# Side-chain substitutions in a minibinder against a Streptomyces anti-sigma factor antagonist

The target is an anti-sigma factor antagonist from Streptomyces: MTFIPNPCELRGVHDLPDCTLIALPAEIDFCNAGLLYPLIMSAVTARSDRLRLLVLDLTGTDFMDSQGVRLVEDVRRGLHPRTRIRVVTAPEGVTRRVLELTGARRDVPVYDNLAEALES

The starting design is an 83-residue minibinder: SFFFLFFLPDEEINEHIARLLFRAFREVADRVLRNPNPSNEELFEMIRIARKVLLVTARQPKPDREQVMYIIRVFDKLYRRLR

Backbone model:
């Protein structure tokens, strides 16, 4: 049996002047999504009055199920109205296709690389 | 239903096999979800199968939106049963 719970950690948090960049773990599923949400929101809340952009970096995320889609949607809903959200995924990855085909991209823009997500 | 399909290596899964895999998945998932009292072992087995099927389906050259959405909904329903 190979179903092993994923680590419940952010892979990195990087604060830029008007932006916070948060890298997410290799897999997002029922084991970790509920624990990742408060970690993400804690980083955002520490900056909420000044934060204009949150970038979720999923380029290192190789798997996402319904709980991962819910995590992205919940983060979007939890942001202050002045804070925009952008997601970065590998262009051909399973995570990208799950976000596109579930329709999450309608509410959350998805980019091919960090440079694009940071420059818009 | 051909349960062995869920255990084929990725390199043996072409587009035709992927379609058969999804059909088998839908039949098995429907059966598990209609069971009013599935065991936790049945639920975990179904979750493992759903993971495989999602990876195969999302990796196809033109992934079918309806199929991906069905699999995502199955995950959600299975997780609700675990609680």
């Amino acid at each position: 049996m190979t179903f092993i719970p994923n680590p419940c950690e952010l892979r990195g948090v990087h604060d830029l002047p008007d932006c916070t960049l948060i890298a997410l773990p290799a897999e997002i599923d029922f084991c970790n999504a509920g624990l990742l949400y408060p970690l993400i929101m804690s980083a955002v809340t520490a900056r909420s009055d000044r934060l204009r952009l949150l970038v979720l970096d999923l380029t290192g995320t190789d798997f996402m199920d319904s709980q991962g889609v819910r995590l992205v949607e919940d983060v979007r809903r939890g942001l202050h109205p002045r804070t925009r959200i952008r997601v970065v995924t590998a262009p051909e990855g399973v995570t990208r296709r799950v976000l596109e085909l579930t329709g999450a991209r309608r509410d959350v823009p998805v980019y091919d690389n960090l440079a694009e997500a940071l420059e818009s | 239903s051909f349960f062995f399909l869920f255990f084929l290596p990725d390199e043996e899964i072409n587009e035709h096999i992927a379609r058969l895999l999804f059909r088998a998945f839908r039949e098995v998932a429907d059966r598990v979800l209609r069971n009013p009292n599935p065991s936790n072992e049945e639920l975990f087995e179904m979750i493992r199968i759903a993971r495989k099927v999602l990876l195969v389906t999302a990796r196809q050259p033109k992934p079918d939106r309806e199929q991906v959405m069905y699999i995502i909904r199955v995950f959600d329903k299975l997780y609700r049963r675990l609680r």

The target site combines nonpolar residues (F30, F63, V94, V98, L101) with the acidic E27 and D65. From binder helix 3, R51 forms a salt bridge with target E27. Along binder helix 4, R65 and V68 meet target L101, while I72, F75 and Y79 gather around target D65.

All structures and binding effects described here are computed rather than measured. Each trial modifies the best design so far, called the parent, and is compared with it.

## Trial 1: F75H and D76Q

F75H with D76Q is expected to lower affinity sharply. In the parent, F75 rests against target D65, and D76 grazes target S66 and Q67. The variant cannot be placed reliably on the target. A smaller, more polar ring may pack less well, but the two effects cannot be separated.

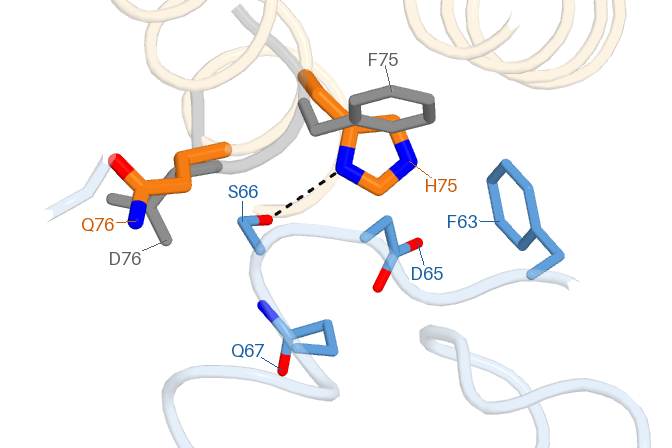
F75H and D76Q near target F63, D65, S66 and Q67, with old side chains gray, new ones orange and target residues blue. Each close-up shows one of several predicted models, with close polar atoms joined by dashes; the description keeps to bonds found in a majority of the models.

## Trial 2: R51L and Y79F

The R51L/Y79F variant's predicted affinity is far below the parent's, and its binding mode is uncertain. Leucine cannot form the salt bridge to target E27, and phenylalanine lacks the hydroxyl for hydrogen bonding to target D65. Either loss could be responsible.

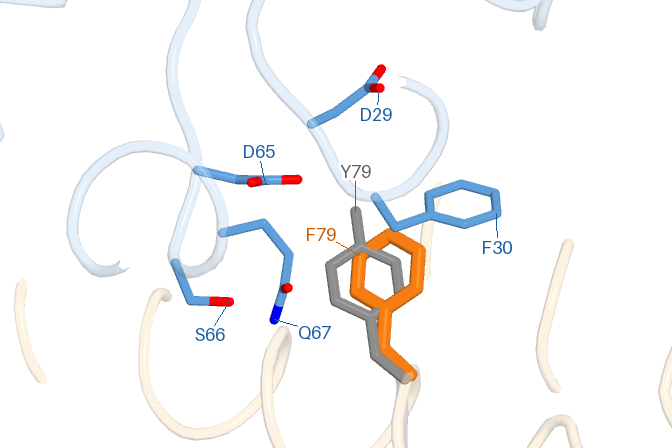
Y79F laid onto the parent's pose, near target F30, D65 and Q67.

## Trial 3: D30E and I72F

When introduced together, D30E and I72F have essentially no effect on predicted binding, so the parent stays. Binder position 30, in helix 2, makes no stable contact in either form. F72 keeps isoleucine's contacts with target D65 and S66 and adds V69, V98 and T102, while binder L54 loses target V98. Wider contact need not bring a gain.

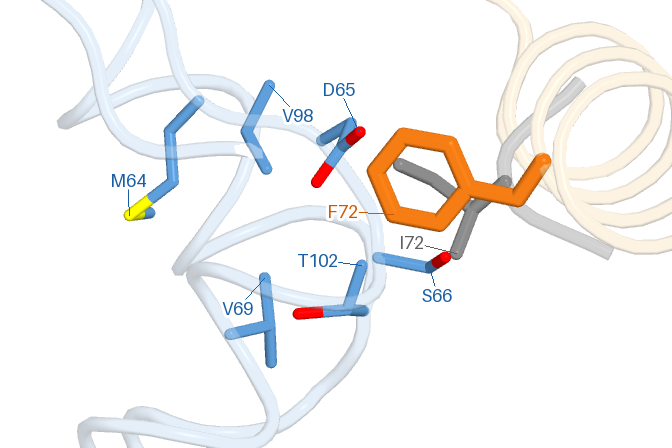
I72F among target D65, S66, V69, V98 and T102.

## Trial 4: R48D and Y79T

The expectation is that R48D with Y79T weakens binding. Binder R48, in helix 3, has no lasting contact, whereas Y79 lies against target F30, D65 and Q67. No dependable complex emerges. Threonine is probably too short to replace the ring, though the charge reversal may also matter.

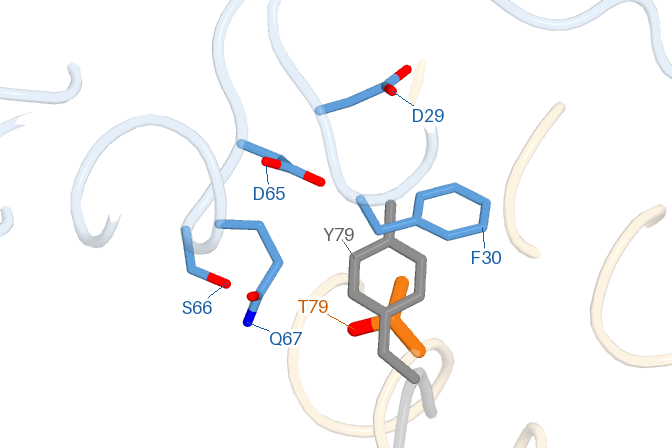
Y79T beside target F30, D65 and Q67.

## Trial 5: F44M and R51Y

F44M with R51Y is expected to lower affinity greatly. Binder F44, in helix 3, only brushes target F30, so the loss of R51's charge pairing with target E27 seems the likelier cause. The variant's placement is too uncertain to confirm this.

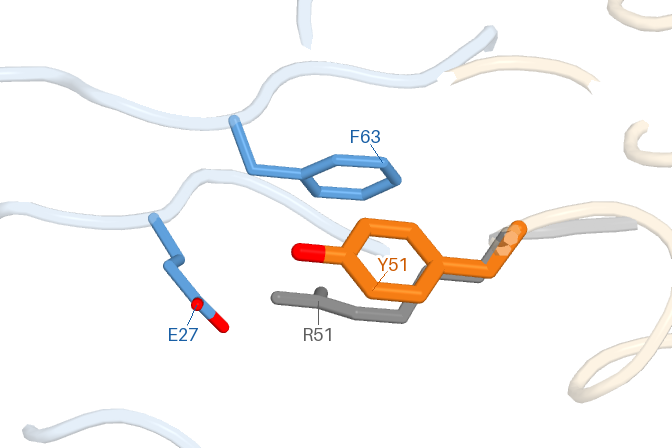
R51Y laid onto the parent's pose, beside target E27 and F63.

## Trial 6: R48H and R65W

The R48H/R65W variant's computed affinity is much lower than the parent's, with no settled binding geometry. Binder R48 holds no stable contact, but R65 lies against target L101 and hydrogen bonds to its backbone. A rigid indole may be unable to reproduce that arrangement.

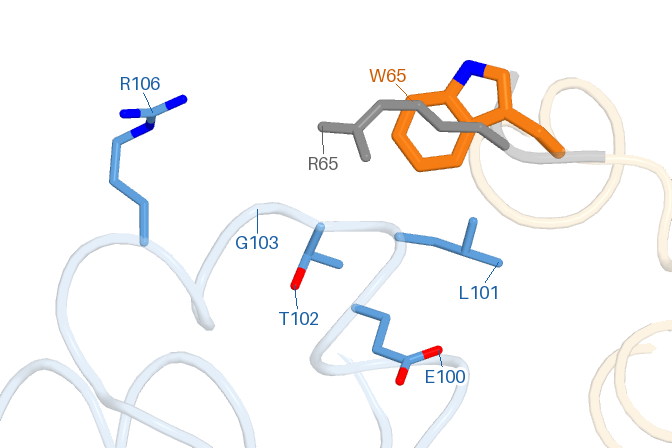
R65W near target E100, L101 and R106.

## Trial 7: I49V and R65E

In this binder, I49V with R65E impairs predicted binding and leaves the pose unresolved. Binder I49, in helix 3, has no persistent target contact. Glutamate at 65 would remove the like-charge pairing with target R106, but cannot donate a hydrogen bond to the L101 backbone, which may matter more.

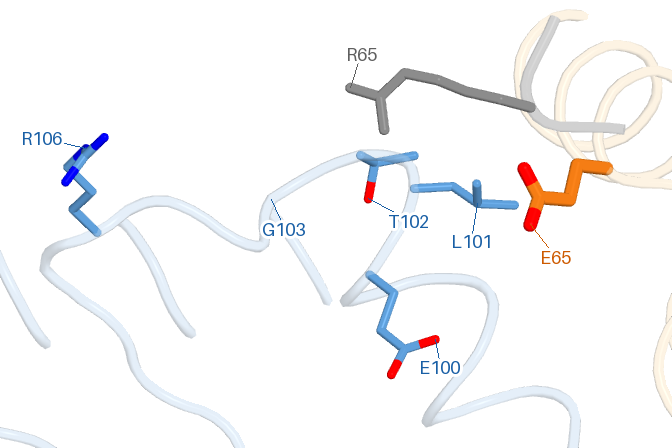
R65E near target E100, L101 and R106.

## Trial 8: R51Q and V68I

The prediction is that R51Q with V68I weakens binding severely. Glutamine is polar but offers target E27 no charge, and isoleucine adds bulk where binder V68 meets target L101. Without a trustworthy pose, both explanations remain open.

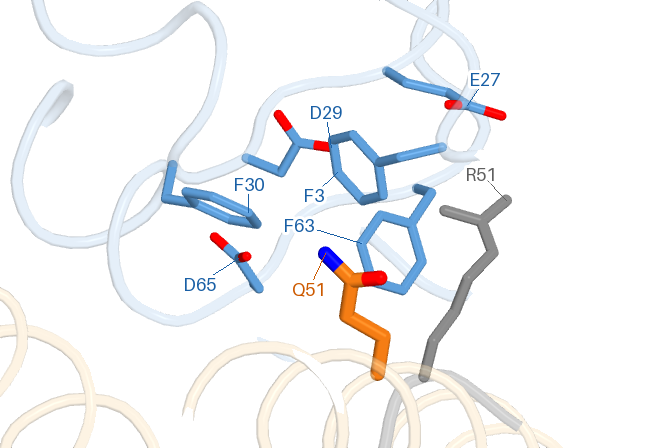
R51Q with target E27, D29 and F63.

## Trial 9: R51I and Y79V

R51I with Y79V is expected to reduce affinity steeply. The variant has no well-defined pose, but these short, branched residues can supply neither the salt bridge to target E27 nor the hydrogen bond to target D65.

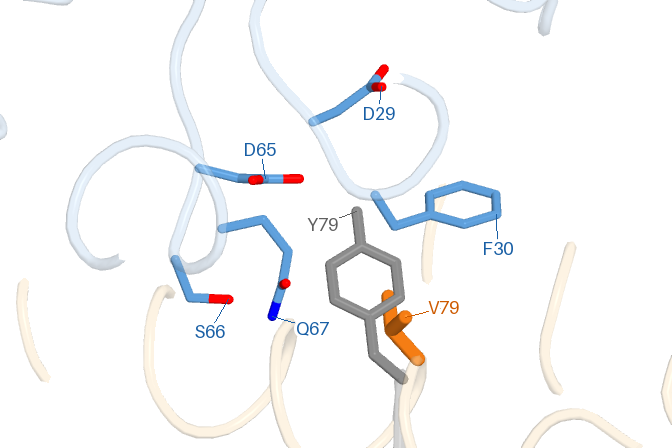
Y79V laid onto the parent's pose, near target F30, D65 and Q67.

## Trial 10: I72M

The I72M variant's predicted affinity is far higher, and it becomes the parent. Methionine keeps the contacts with target D65 and S66 and extends to V98 and T102. Binder R59 also gains contacts with target V94 and R97, while A58 leaves V94. Since phenylalanine also reaches V98 and T102 without benefit, methionine's advantage plausibly lies in the fit of its slender, flexible chain.

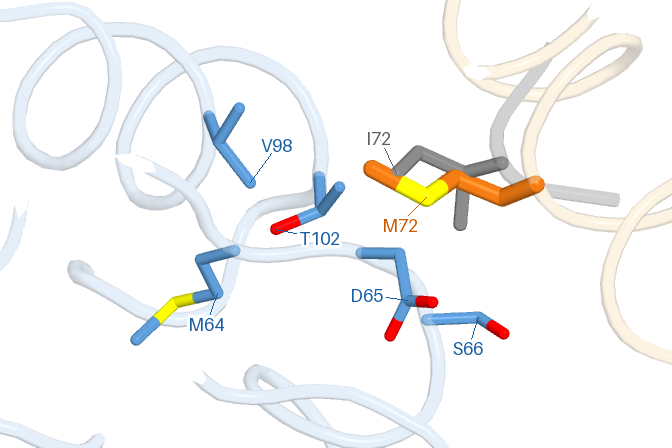
I72M among target D65, S66, V98 and T102.

## Trial 11: R65Q and Y79R

Introduced into the new parent, R65Q and Y79R strongly impair modelled binding. Binder Q65 preserves both the packing and the backbone hydrogen bond with target L101. R79 still touches target F30 and Q67 but loses tyrosine's packing and hydrogen bond with D65. This implicates position 79 without isolating it.

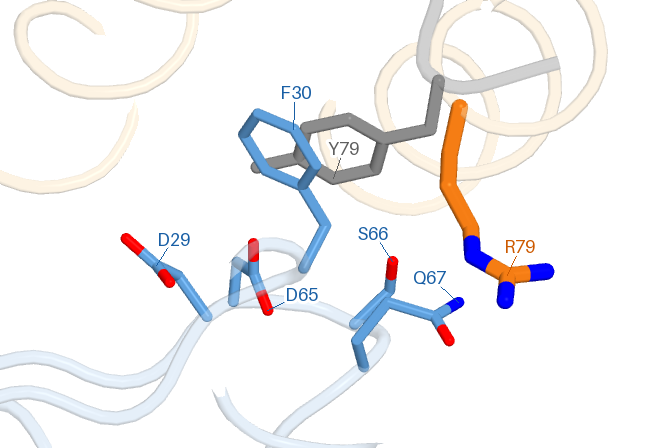
Y79R beside target F30, D65 and Q67.

## Trial 12: M72Y

The expectation is that M72Y greatly weakens binding. Tyrosine gains a hydrogen bond to the backbone of target M64 and a contact with V69, but gives up V98. Like phenylalanine, it falls short of methionine, suggesting that rigid rings fit this spot less well.

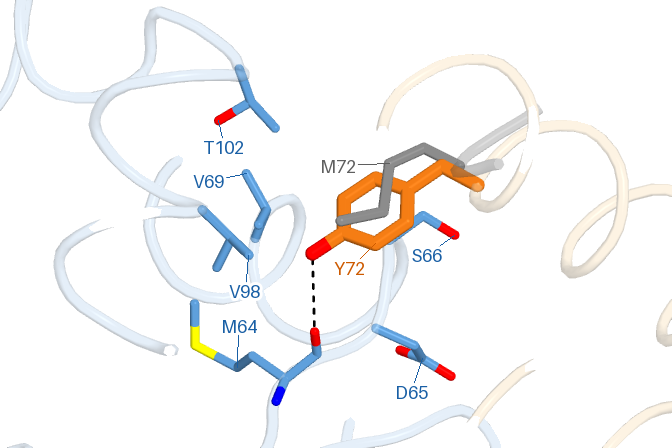
M72Y among target M64, V69, V98 and T102.

## Trial 13: I47M and R59Y

I47M with R59Y, both in helix 3, is expected to lower affinity. Binder position 47 makes no stable contact before or after. Y59 lies against target V94 and R97, exchanging a backbone hydrogen bond with R97 for one to V94. These contacts do not clearly explain the decline.

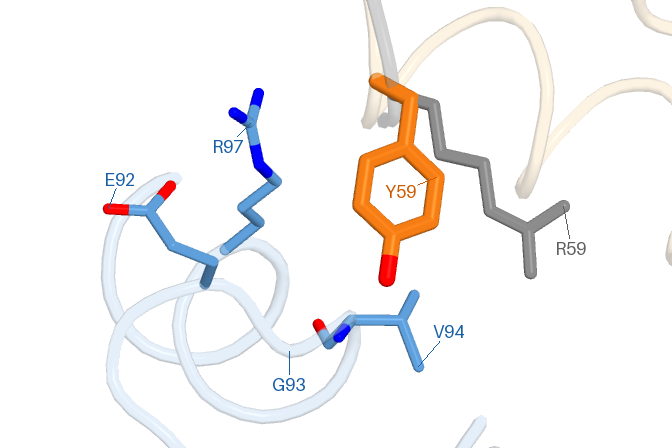
R59Y beside target V94 and R97.

## Trial 14: A58L and F75W

The A58L/F75W variant's computed affinity is higher, and both substitutions are carried forward. Binder L58 retains alanine's backbone hydrogen bond to target R97. W75 spans target F63, D65 and S66, where phenylalanine packs only against D65. The broader ring may outweigh contacts lost by binder L54 and R59, although neither substitution is tested alone.

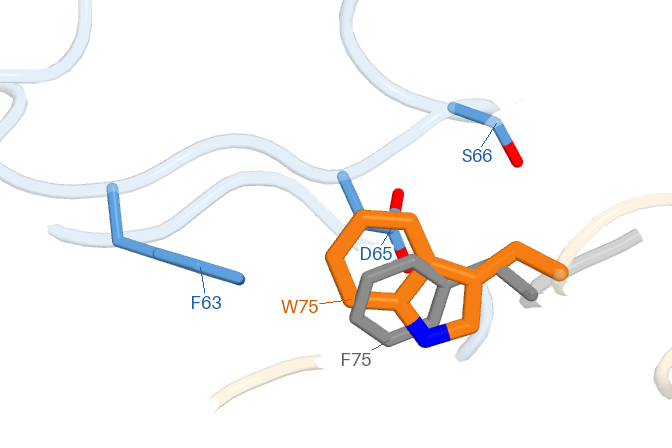
F75W against target F63, D65 and S66.

## Trial 15: W75H and L82H

When introduced together, W75H and L82H impair predicted binding. H75 keeps target D65 but loses F63 and S66, and binder loop position 82 loses target F30. Binder Y79's hydrogen bond to target D65 also disappears. A new salt bridge from binder R51 to target D29 apparently cannot compensate.

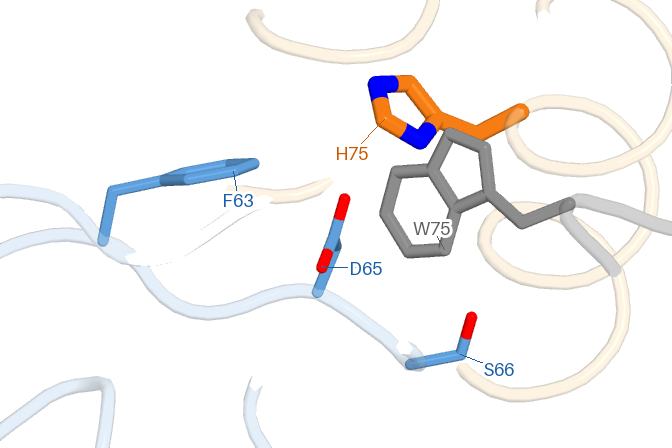
W75H against target F63, D65 and S66.

## Trial 16: M69Q and R80A

The prediction is that M69Q with R80A strengthens binding, and this variant becomes the parent. In helix 4, Q69 trades methionine's packing against target T102 for a hydrogen bond to the L101 backbone, a natural partner for an amide. Binder L58 also gains target V94. Position 80 has no stable contact, but alanine could contribute indirectly by favoring the helix.

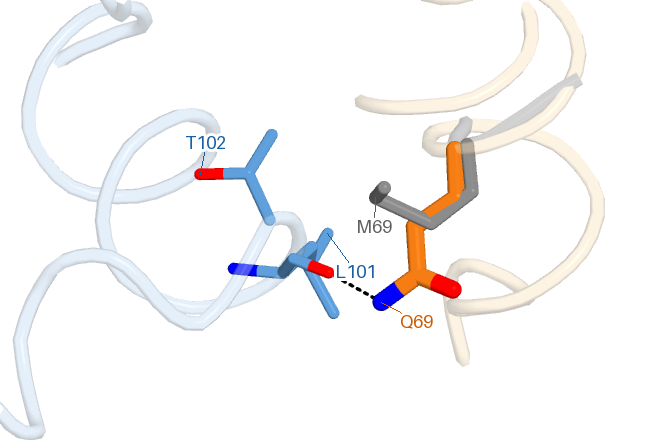
M69Q beside target L101 and T102.

## Trial 17: R59E

R59E is expected to leave affinity about the same, and is not retained. Either side chain only skims target R97, which may explain why an opposite charge brings no benefit.

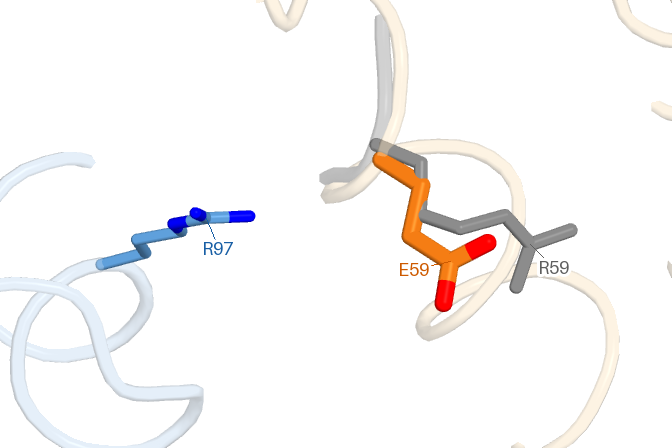
R59E near target R97.

## Trial 18: R51A and L54M

The R51A/L54M variant's predicted affinity is far below the parent's. A51 touches target M1 and F63 but loses the salt bridge to E27. Binder M54 loses leucine's faint contacts with target F63, M64 and V98, and binder M72 slips away from V98. The missing charge again offers a likely, though unisolated, cause.

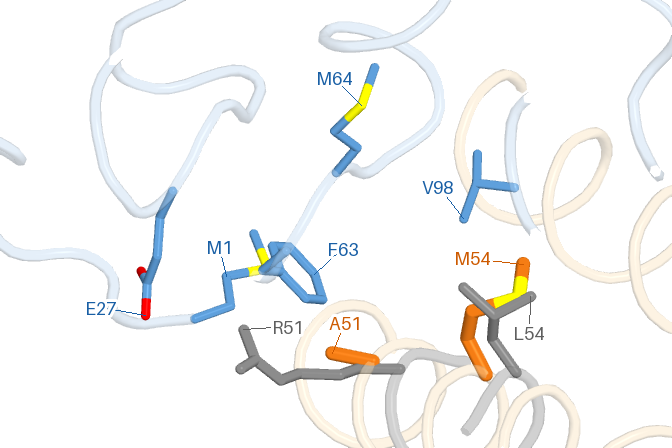
R51A and L54M with target M1, E27, F63, M64 and V98.

## The final design

The best design carries A58L, M69Q, I72M, F75W and R80A. Its interface is confidently modelled, and it is predicted to bind far better than the starting design.

Its sequence is: SFFFLFFLPDEEINEHIARLLFRAFREVADRVLRNPNPSNEELFEMIRIARKVLLVTLRQPKPDREQVQYIMRVWDKLYARLR

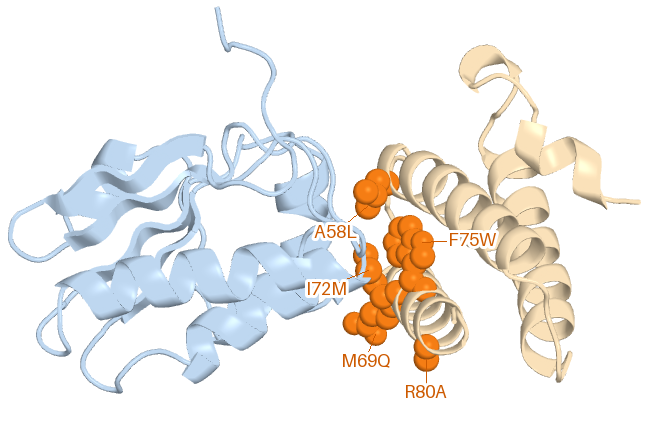
The final complex, with the target pale blue, the binder pale orange and the substituted side chains as orange spheres.

## What the target asks of a binder

The predictions most clearly favor a flexible, nonpolar methionine at binder position 72, reaching target V98 and T102. This is the only gain traced to a single substitution.

On the evidence of paired substitutions, they also favor arginine at 51 to pair with target E27, tyrosine at 79 to cover target F30 and hydrogen bond to D65, and a broad aromatic at 75 across target F63, D65 and S66. Hydrogen-bond donors at binder positions 65 and 69 appear to suit the backbone of target L101, while leucine at 58 rests against target V94 and R97.

The predictions disfavor designs with an uncharged residue at 51, a replacement for tyrosine at 79, histidine at 75, tryptophan or glutamate at 65, or a ring in place of methionine at 72. Additional contacts seem to help only when the side chain's shape and chemistry also fit the site.